Scientist: This site on glutathione S-transferase from an Alphaproteobacteria bacterium mixes charged side chains with exposed nonpolar ones. A binder must cover the greasy surfaces while compensating any polar groups it takes out of water.

The target is: MILVGRYRSPFARRVAITLRLLGIDYEHRPIKPWPSNEELLPMNSMGRVPILILDDGETLVESGYMLEYLDDLVGPERALTPPSGPARLEVQKIVHLTLGTQEKVILANHERYRRPEGYSEQGWIDRCEAQAVAGLSELERFEPHPWLTGETISQADITLGVLCDHIRLTCPEMIPEGCYPNLDKLAAACRELPAFAETVPDF

The starting 85-residue minibinder is: SEMLEFLRRALARTDNPEVRELLEELIEDPREGRFREVRRALVNAIPDGSSQRPRLAAMALVAGVLKAAFPAEHREFMLDMNSDT

Predicted starting complex, target first:
């Protein structure tokens, strides 16, 4: 398998961590979609990362679909998202709350940094950040023991751990020191894993 | 100054001899161009017994120093950090 996308993308990184935890070898191609995505268009017409290229040449797009594919490939006992029932609902509630929070962090960062200087709309930044903080406050209610949904790691831990790292690098004031002890505990536990340590974004 | 205070706190957070030397040089001569040279070296010079944990800390440290003291470099760093989404 080939994973296209730098680990600076939280979506590429969550796929990389999943591959490593499942013991699936991959070739990493650290290609970014900005300022030019022309190199990506033959593989993904939306010009976005991550892209997962399977051994038969099939290409998958969107990290959520890639993770469903990988869970199906390894089967229900090894899957990082439960295949059905209340256990699946519990994991997916945390995952999708995390992804919604991640989206608002990204929108605020794009408005602040991708606009030409002096063209950022502060009211939009403030709204996106308020929505992200609301998401973080809800996520803080989940206490890890040692993981969010039990004794084994799930996609809830991976996706939230990646969000925490992304915020630390791009907008650390959103998680002030000591304000989110459960998020800090989860992030610290995640950072002890080789799969997280080996996928930290490079310069 | 705010930048010197930030750099001194960074110095207190690391025992890596190469990182300490680079931070001490920056404290003595905090020129913006010198810091651009140092940021790449900081990421590659932080050793760790478990290998990867200090790299995230080093990147967060670099981002914080840039934000406090080098606004043009911080904007460039953040643009690159947000180029994948």

Colleague: All structures and binding outcomes here are computed, not measured. Each variant is compared with its parent, the best design so far. Changes are always in the binder, and the residues they contact are the target's.

Scientist: In what direction, if any, do V43R, M59F and N82V together move binding?

Colleague: Upward, by prediction, so this becomes the parent. In helix 3, R43 keeps valine's contact with target F203 and adds a hydrogen bond to its backbone. In helix 4, F59 lies against L169 and F203, where methionine touches P201 and F203. In helix 5, V82 trades asparagine's hydrogen bond to N109 for packing on Y113 and T170. Better nonpolar coverage may help, but no single change can be credited.

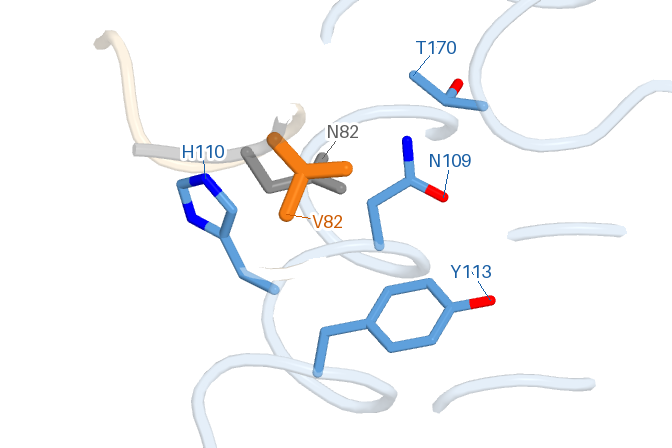
N82V beside target N109, H110, Y113 and T170, with the old side chain gray, the new one orange and target residues blue. Here and below, any dashes link polar atoms that lie close in one sampled model; a bond that most other predictions lack is treated as absent in the text.

Scientist: Do R55I, L56I and D80M reduce affinity?

Colleague: Yes, predicted affinity falls sharply, and no reliable pose emerges. In the parent, R55 pairs with target D202, L56 rests on L169 and R191, and D80 forms salt bridges with R6, R8 and K32. Removing both charges is a plausible cause.

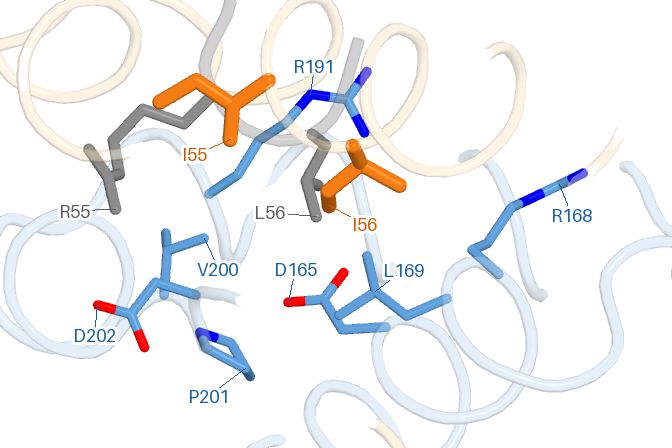
L56I and R55I near target L169, R191 and D202.

Scientist: Evaluate D80L alone: better binder, worse, or equivalent?

Colleague: A far worse predicted binder, again without a dependable pose. Leucine resembles aspartate in size but cannot pair with three positive side chains, so helix 5 probably needs that charge as an anchor.

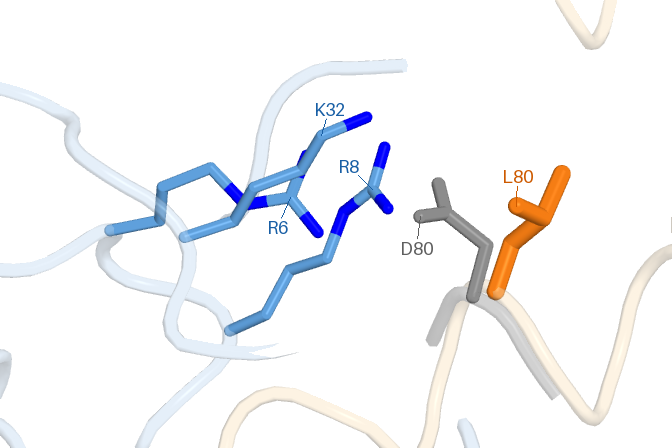
D80L with target R6, R8 and K32.

Scientist: Is S83V predicted to improve on the parent?

Colleague: No, it is a step backward. Both side chains touch target W34 from helix 5, but the binder's terminal T85 shifts toward P10 and F11, losing its backbone hydrogen bond with V49. The branched valine may displace the tail.

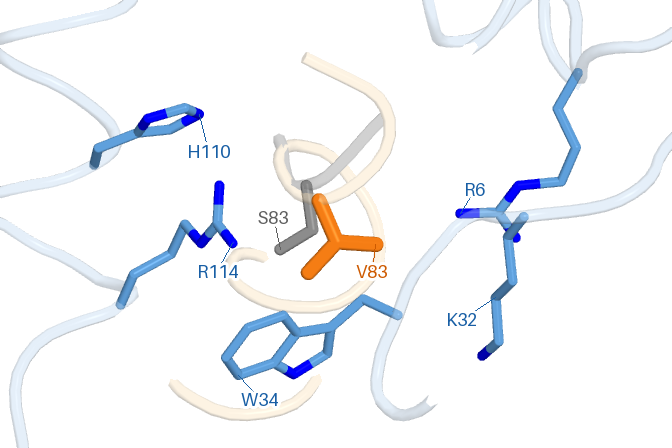
S83V near target W34, H110 and R114.

Scientist: Which way do S51I, Q52H and F59T move binding?

Colleague: Downward, as modelled. Loop position 51 loses a glancing contact with target A197, and H52 gives up glutamine's hydrogen bond to D165 and its packing. T59 still reaches L169 and F203, but offers less nonpolar surface. Any of these could contribute.

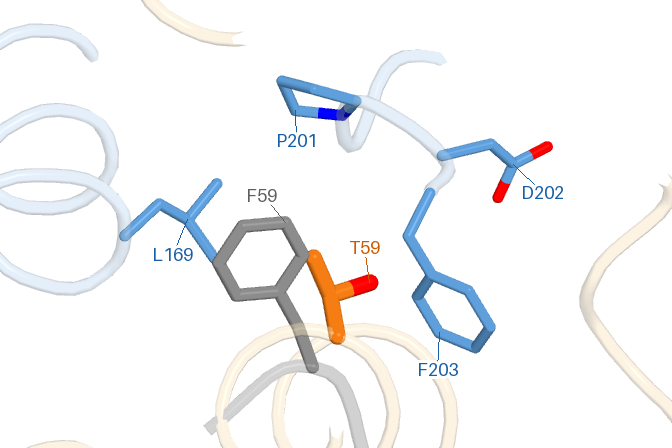
F59T beside target L169 and F203.

Scientist: Does R55M reduce affinity?

Colleague: Yes, predicted affinity drops. In helix 4, methionine exchanges the salt bridge with target D202 for packing on V200 and F203, apparently a poor trade. The binder's T85 also loses its bond to V49.

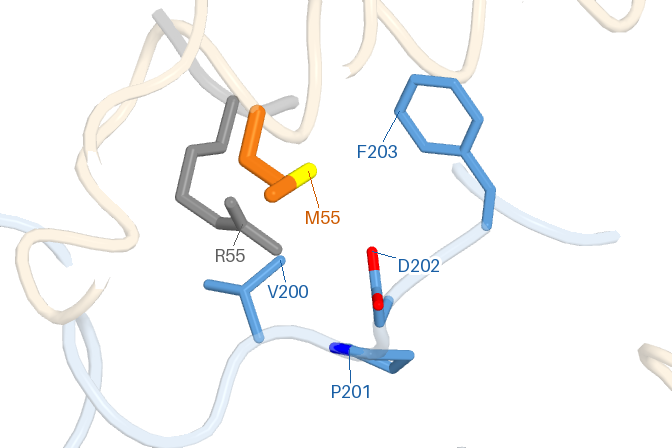
R55M with target V200, D202 and F203.

Scientist: How does Q52A rate: better, worse, or equivalent?

Colleague: Far better in prediction, and it becomes the parent. At the start of helix 4, alanine forfeits the hydrogen bond to target D165 but still nestles against R191, F196 and A197, and its backbone now bonds to that of R191. Binder S51 gains a hydrogen bond to E192. The smaller side chain probably lets the helix sit closer.

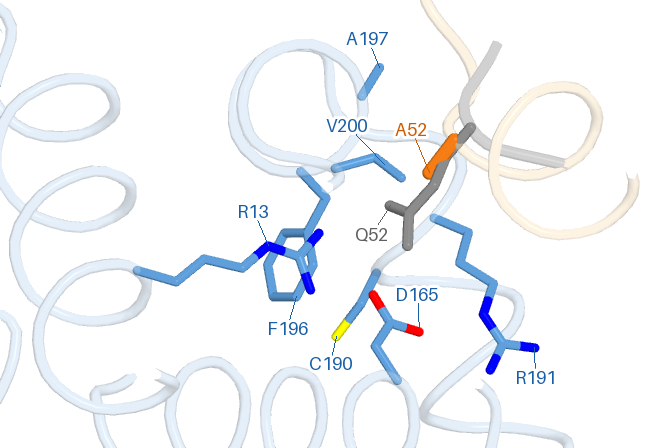
Q52A among target D165, R191, F196 and A197.

Scientist: Is the variant with R13A, V38I and F59M an improvement?

Colleague: No, it is predicted to be worse. Binder position 13, in helix 1, loses its salt bridge with target E177, while position 38 makes no lasting contact either way. M59 keeps L169 and F203 but touches P201 instead of D202. The lost charge or the lost ring could be responsible.

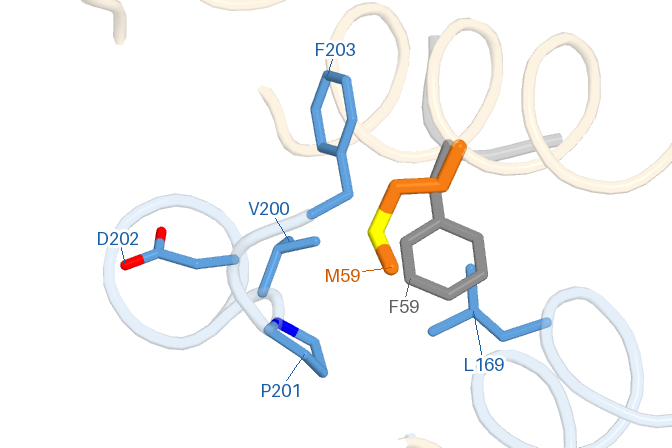
F59M near target L169, P201, D202 and F203.

Scientist: Where do S50G, L79Y and V82P take binding?

Colleague: Downward, by prediction. Position 50 stays peripheral, and Y79 adds hydrogen bonds to target W34 and R114. P82, however, abandons valine's contacts with N109, H110, Y113 and T170, touching only R8. Proline lacks a backbone amide hydrogen and may distort helix 5.

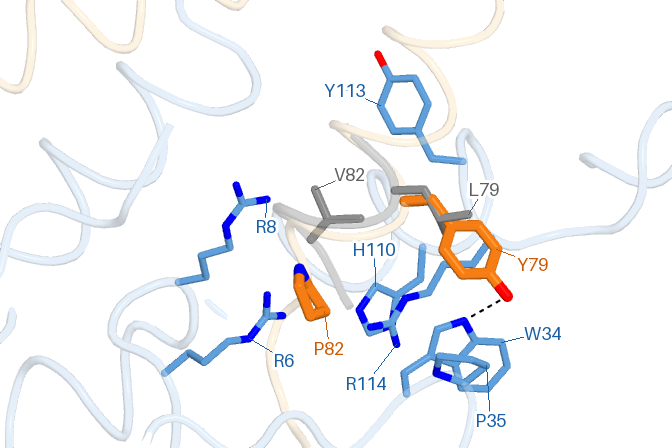
V82P and L79Y with target R8, W34, Y113 and R114.

Scientist: Does F59L lower affinity?

Colleague: Yes, computed affinity declines. Leucine still meets target L169 and F203 but loses D202, and binder M81 slips off P201. The broad, flat ring seems to fill this space better.

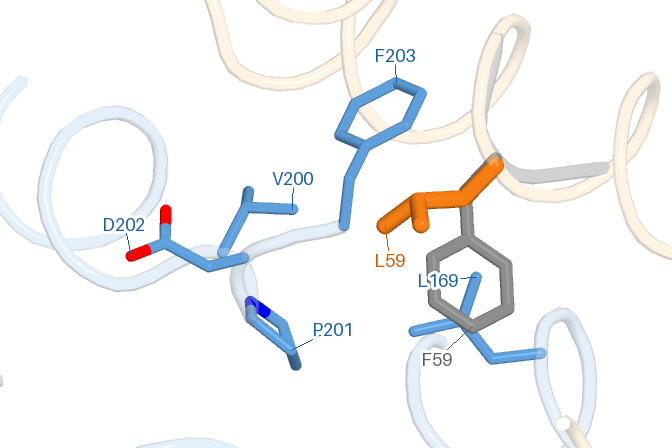
F59L beside target L169, D202 and F203.

Scientist: Evaluate R55K, V62I and D84G together.

Colleague: A worse predicted binder. K55 keeps target V200 and adds a hydrogen bond to the A197 backbone, while I62 stays on F203. In the tail, G84 loses aspartate's salt bridge with R6 and most of its packing. That is the likeliest cost, though it is not isolated.

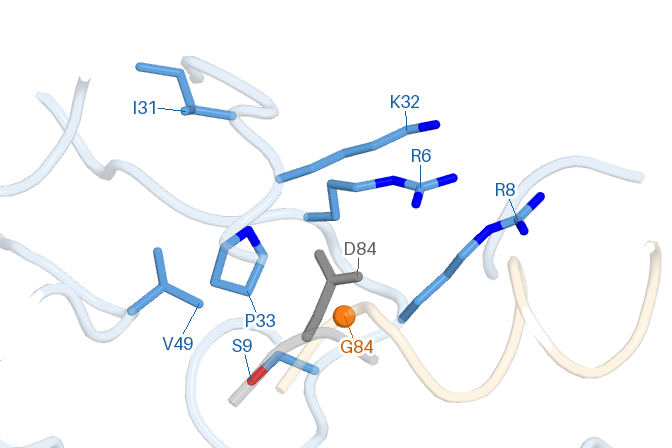
D84G with target R6, R8, S9 and P33.

Scientist: Do A57S, V62G and D80L improve on the parent?

Colleague: No, they are a large predicted setback, with no trustworthy placement. In the parent, A57 has no stable contact, V62 touches target F203, and D80 pairs with R6, R8 and K32. D80L alone is similarly damaging in the earlier parent, so it may suffice here.

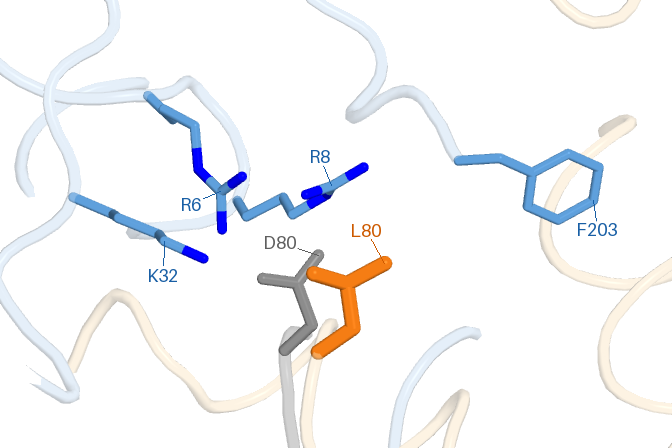
D80L with target R6, R8, K32 and F203.

Scientist: In what direction does M78Q move binding?

Colleague: Steeply downward, as modelled. From helix 5, methionine spans target Y113 and T170, whereas glutamine keeps only Y113. Hydrogen bonds to E192 and V49 disappear elsewhere. A polar amide presumably pays to shed water here and gains little back.

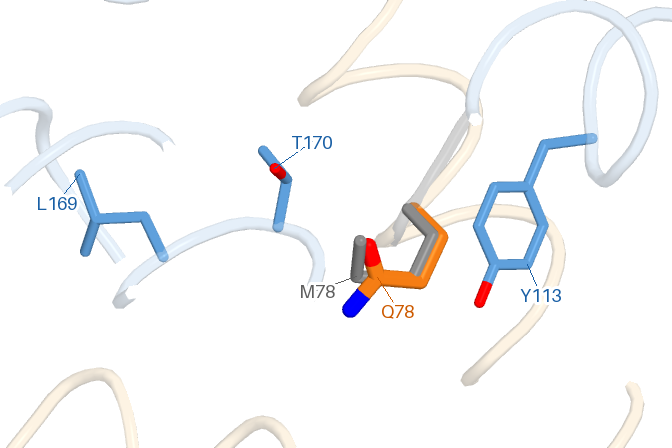
M78Q beside target Y113, L169 and T170.

Scientist: Does F59M by itself reduce affinity?

Colleague: Yes, predicted affinity falls. Restoring methionine keeps target L169 and F203 and swaps D202 for P201, which binder M81 no longer touches. With no accompanying changes, this supports a preference for the aromatic ring.

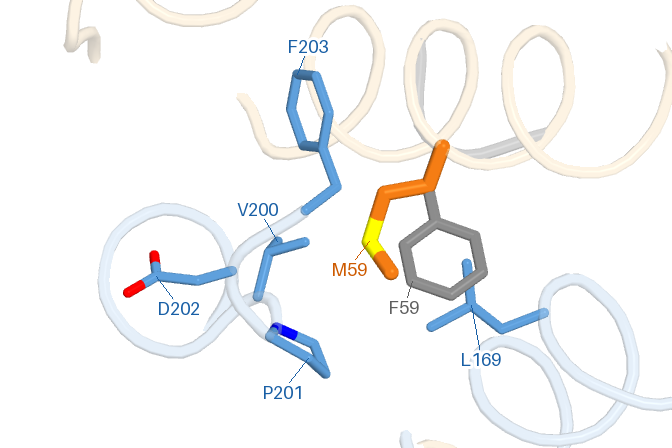
F59M among target L169, P201 and F203.

Scientist: R43L, R53K and F59L: better, worse, or equivalent?

Colleague: Far worse, by prediction. L43 loses the hydrogen bond to target F203 and only grazes it, K53 loosens from R191, and L59 drops D202. Binder L42, A58 and V62 all leave F203 too. The erosion of that cradle may explain why this costs more than F59L alone.

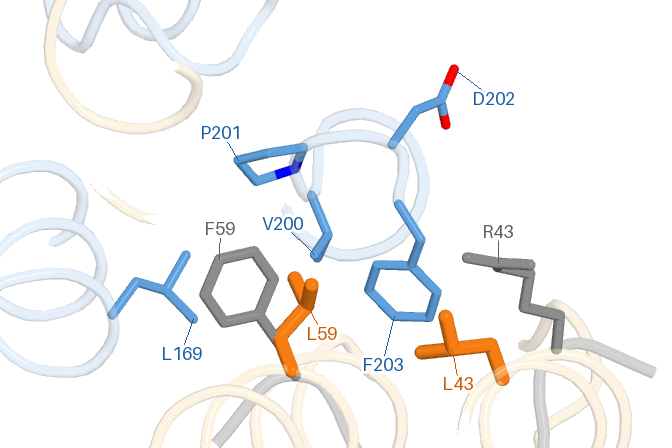
F59L and R43L near target L169, D202 and F203.

Scientist: Is the combination of S50G, A52P and V82F an improvement?

Colleague: No, it is expected to bind far less well. G50 remains marginal, and F82 reaches additional target residues, I106 and H166. But P52 loses the backbone bond to R191, and binder S51 loses its bond to E192. Proline may unseat helix 4, although crowding by F82 is also possible.

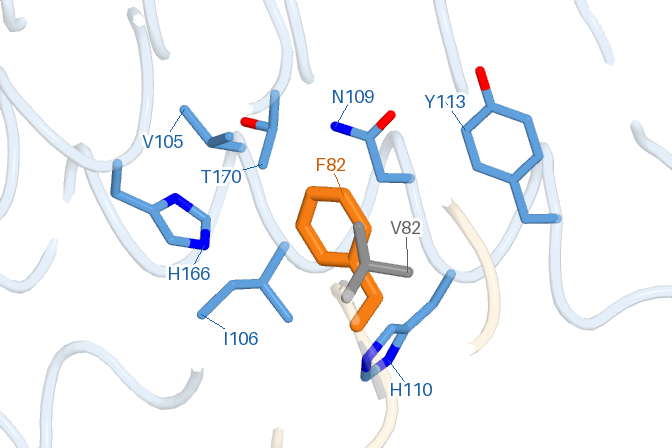
V82F among target I106, N109, H110, H166 and T170.

Scientist: Which way, if any, does D48G move binding?

Colleague: Predicted binding stays about level, and the parent is retained. This loop aspartate has no persistent partner and glycine merely brushes target A197, so little seems at stake.

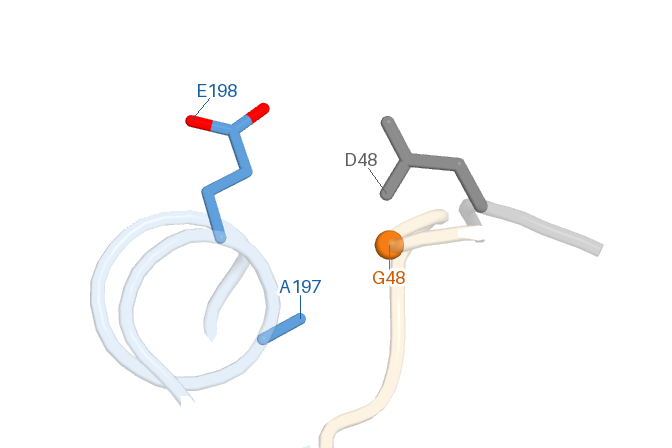
D48G near target A197 and E198.

Scientist: Do F35H, R55Q and L56Q reduce affinity?

Colleague: Yes, greatly, in prediction. Position 35 stays off the interface and Q55 still touches target V200. Q56 hydrogen-bonds to D165 but surrenders leucine's packing on D165, L169, R191 and V200. That loss probably matters, though H35 could also disturb the binder's own fold.

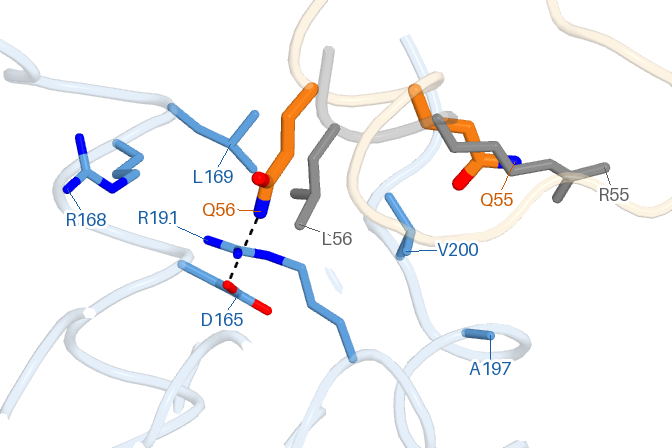
L56Q and R55Q with target D165, L169, R191 and V200.

Scientist: Which design comes out best overall?

Colleague: The one carrying V43R, Q52A, M59F and N82V, which has a confidently modelled interface and is predicted to bind far better than the start.

Its sequence is: SEMLEFLRRALARTDNPEVRELLEELIEDPREGRFREVRRALRNAIPDGSSARPRLAAFALVAGVLKAAFPAEHREFMLDMVSDT

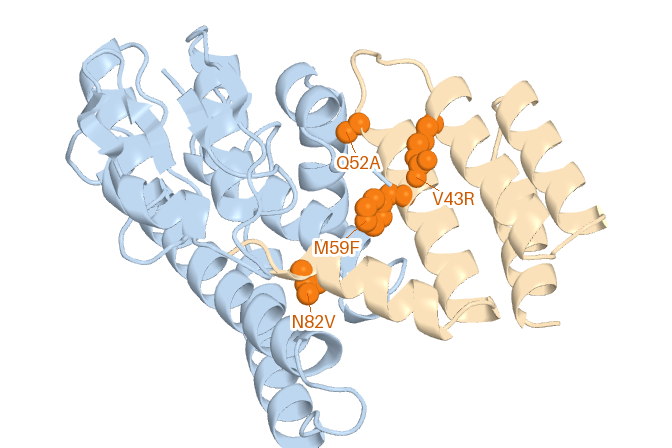
The final complex, with the target pale blue, the binder pale orange and side chains that differ from the start as orange spheres.

Scientist: So what does this target want from a binder?

Colleague: Along binder helix 5 and the tail, the predictions favor aspartate at 80, facing target R6, R8 and K32, and probably at 84 too. They favor methionine at 78 against Y113 and T170, serine over valine at 83 and, less certainly, valine at 82.

In helix 4, they favor a small alanine at 52 beside target R191 and phenylalanine at 59 against L169 and F203. Arginine beats methionine at 55, although its salt bridge is absent from the final model. Leucine at 56 and arginine at 43, in helix 3, have support only from combined changes.

The predictions argue against removing the charge at 80, putting polar side chains on the nonpolar contacts, or replacing the ring at 59, and more tentatively against proline at 52 or 82.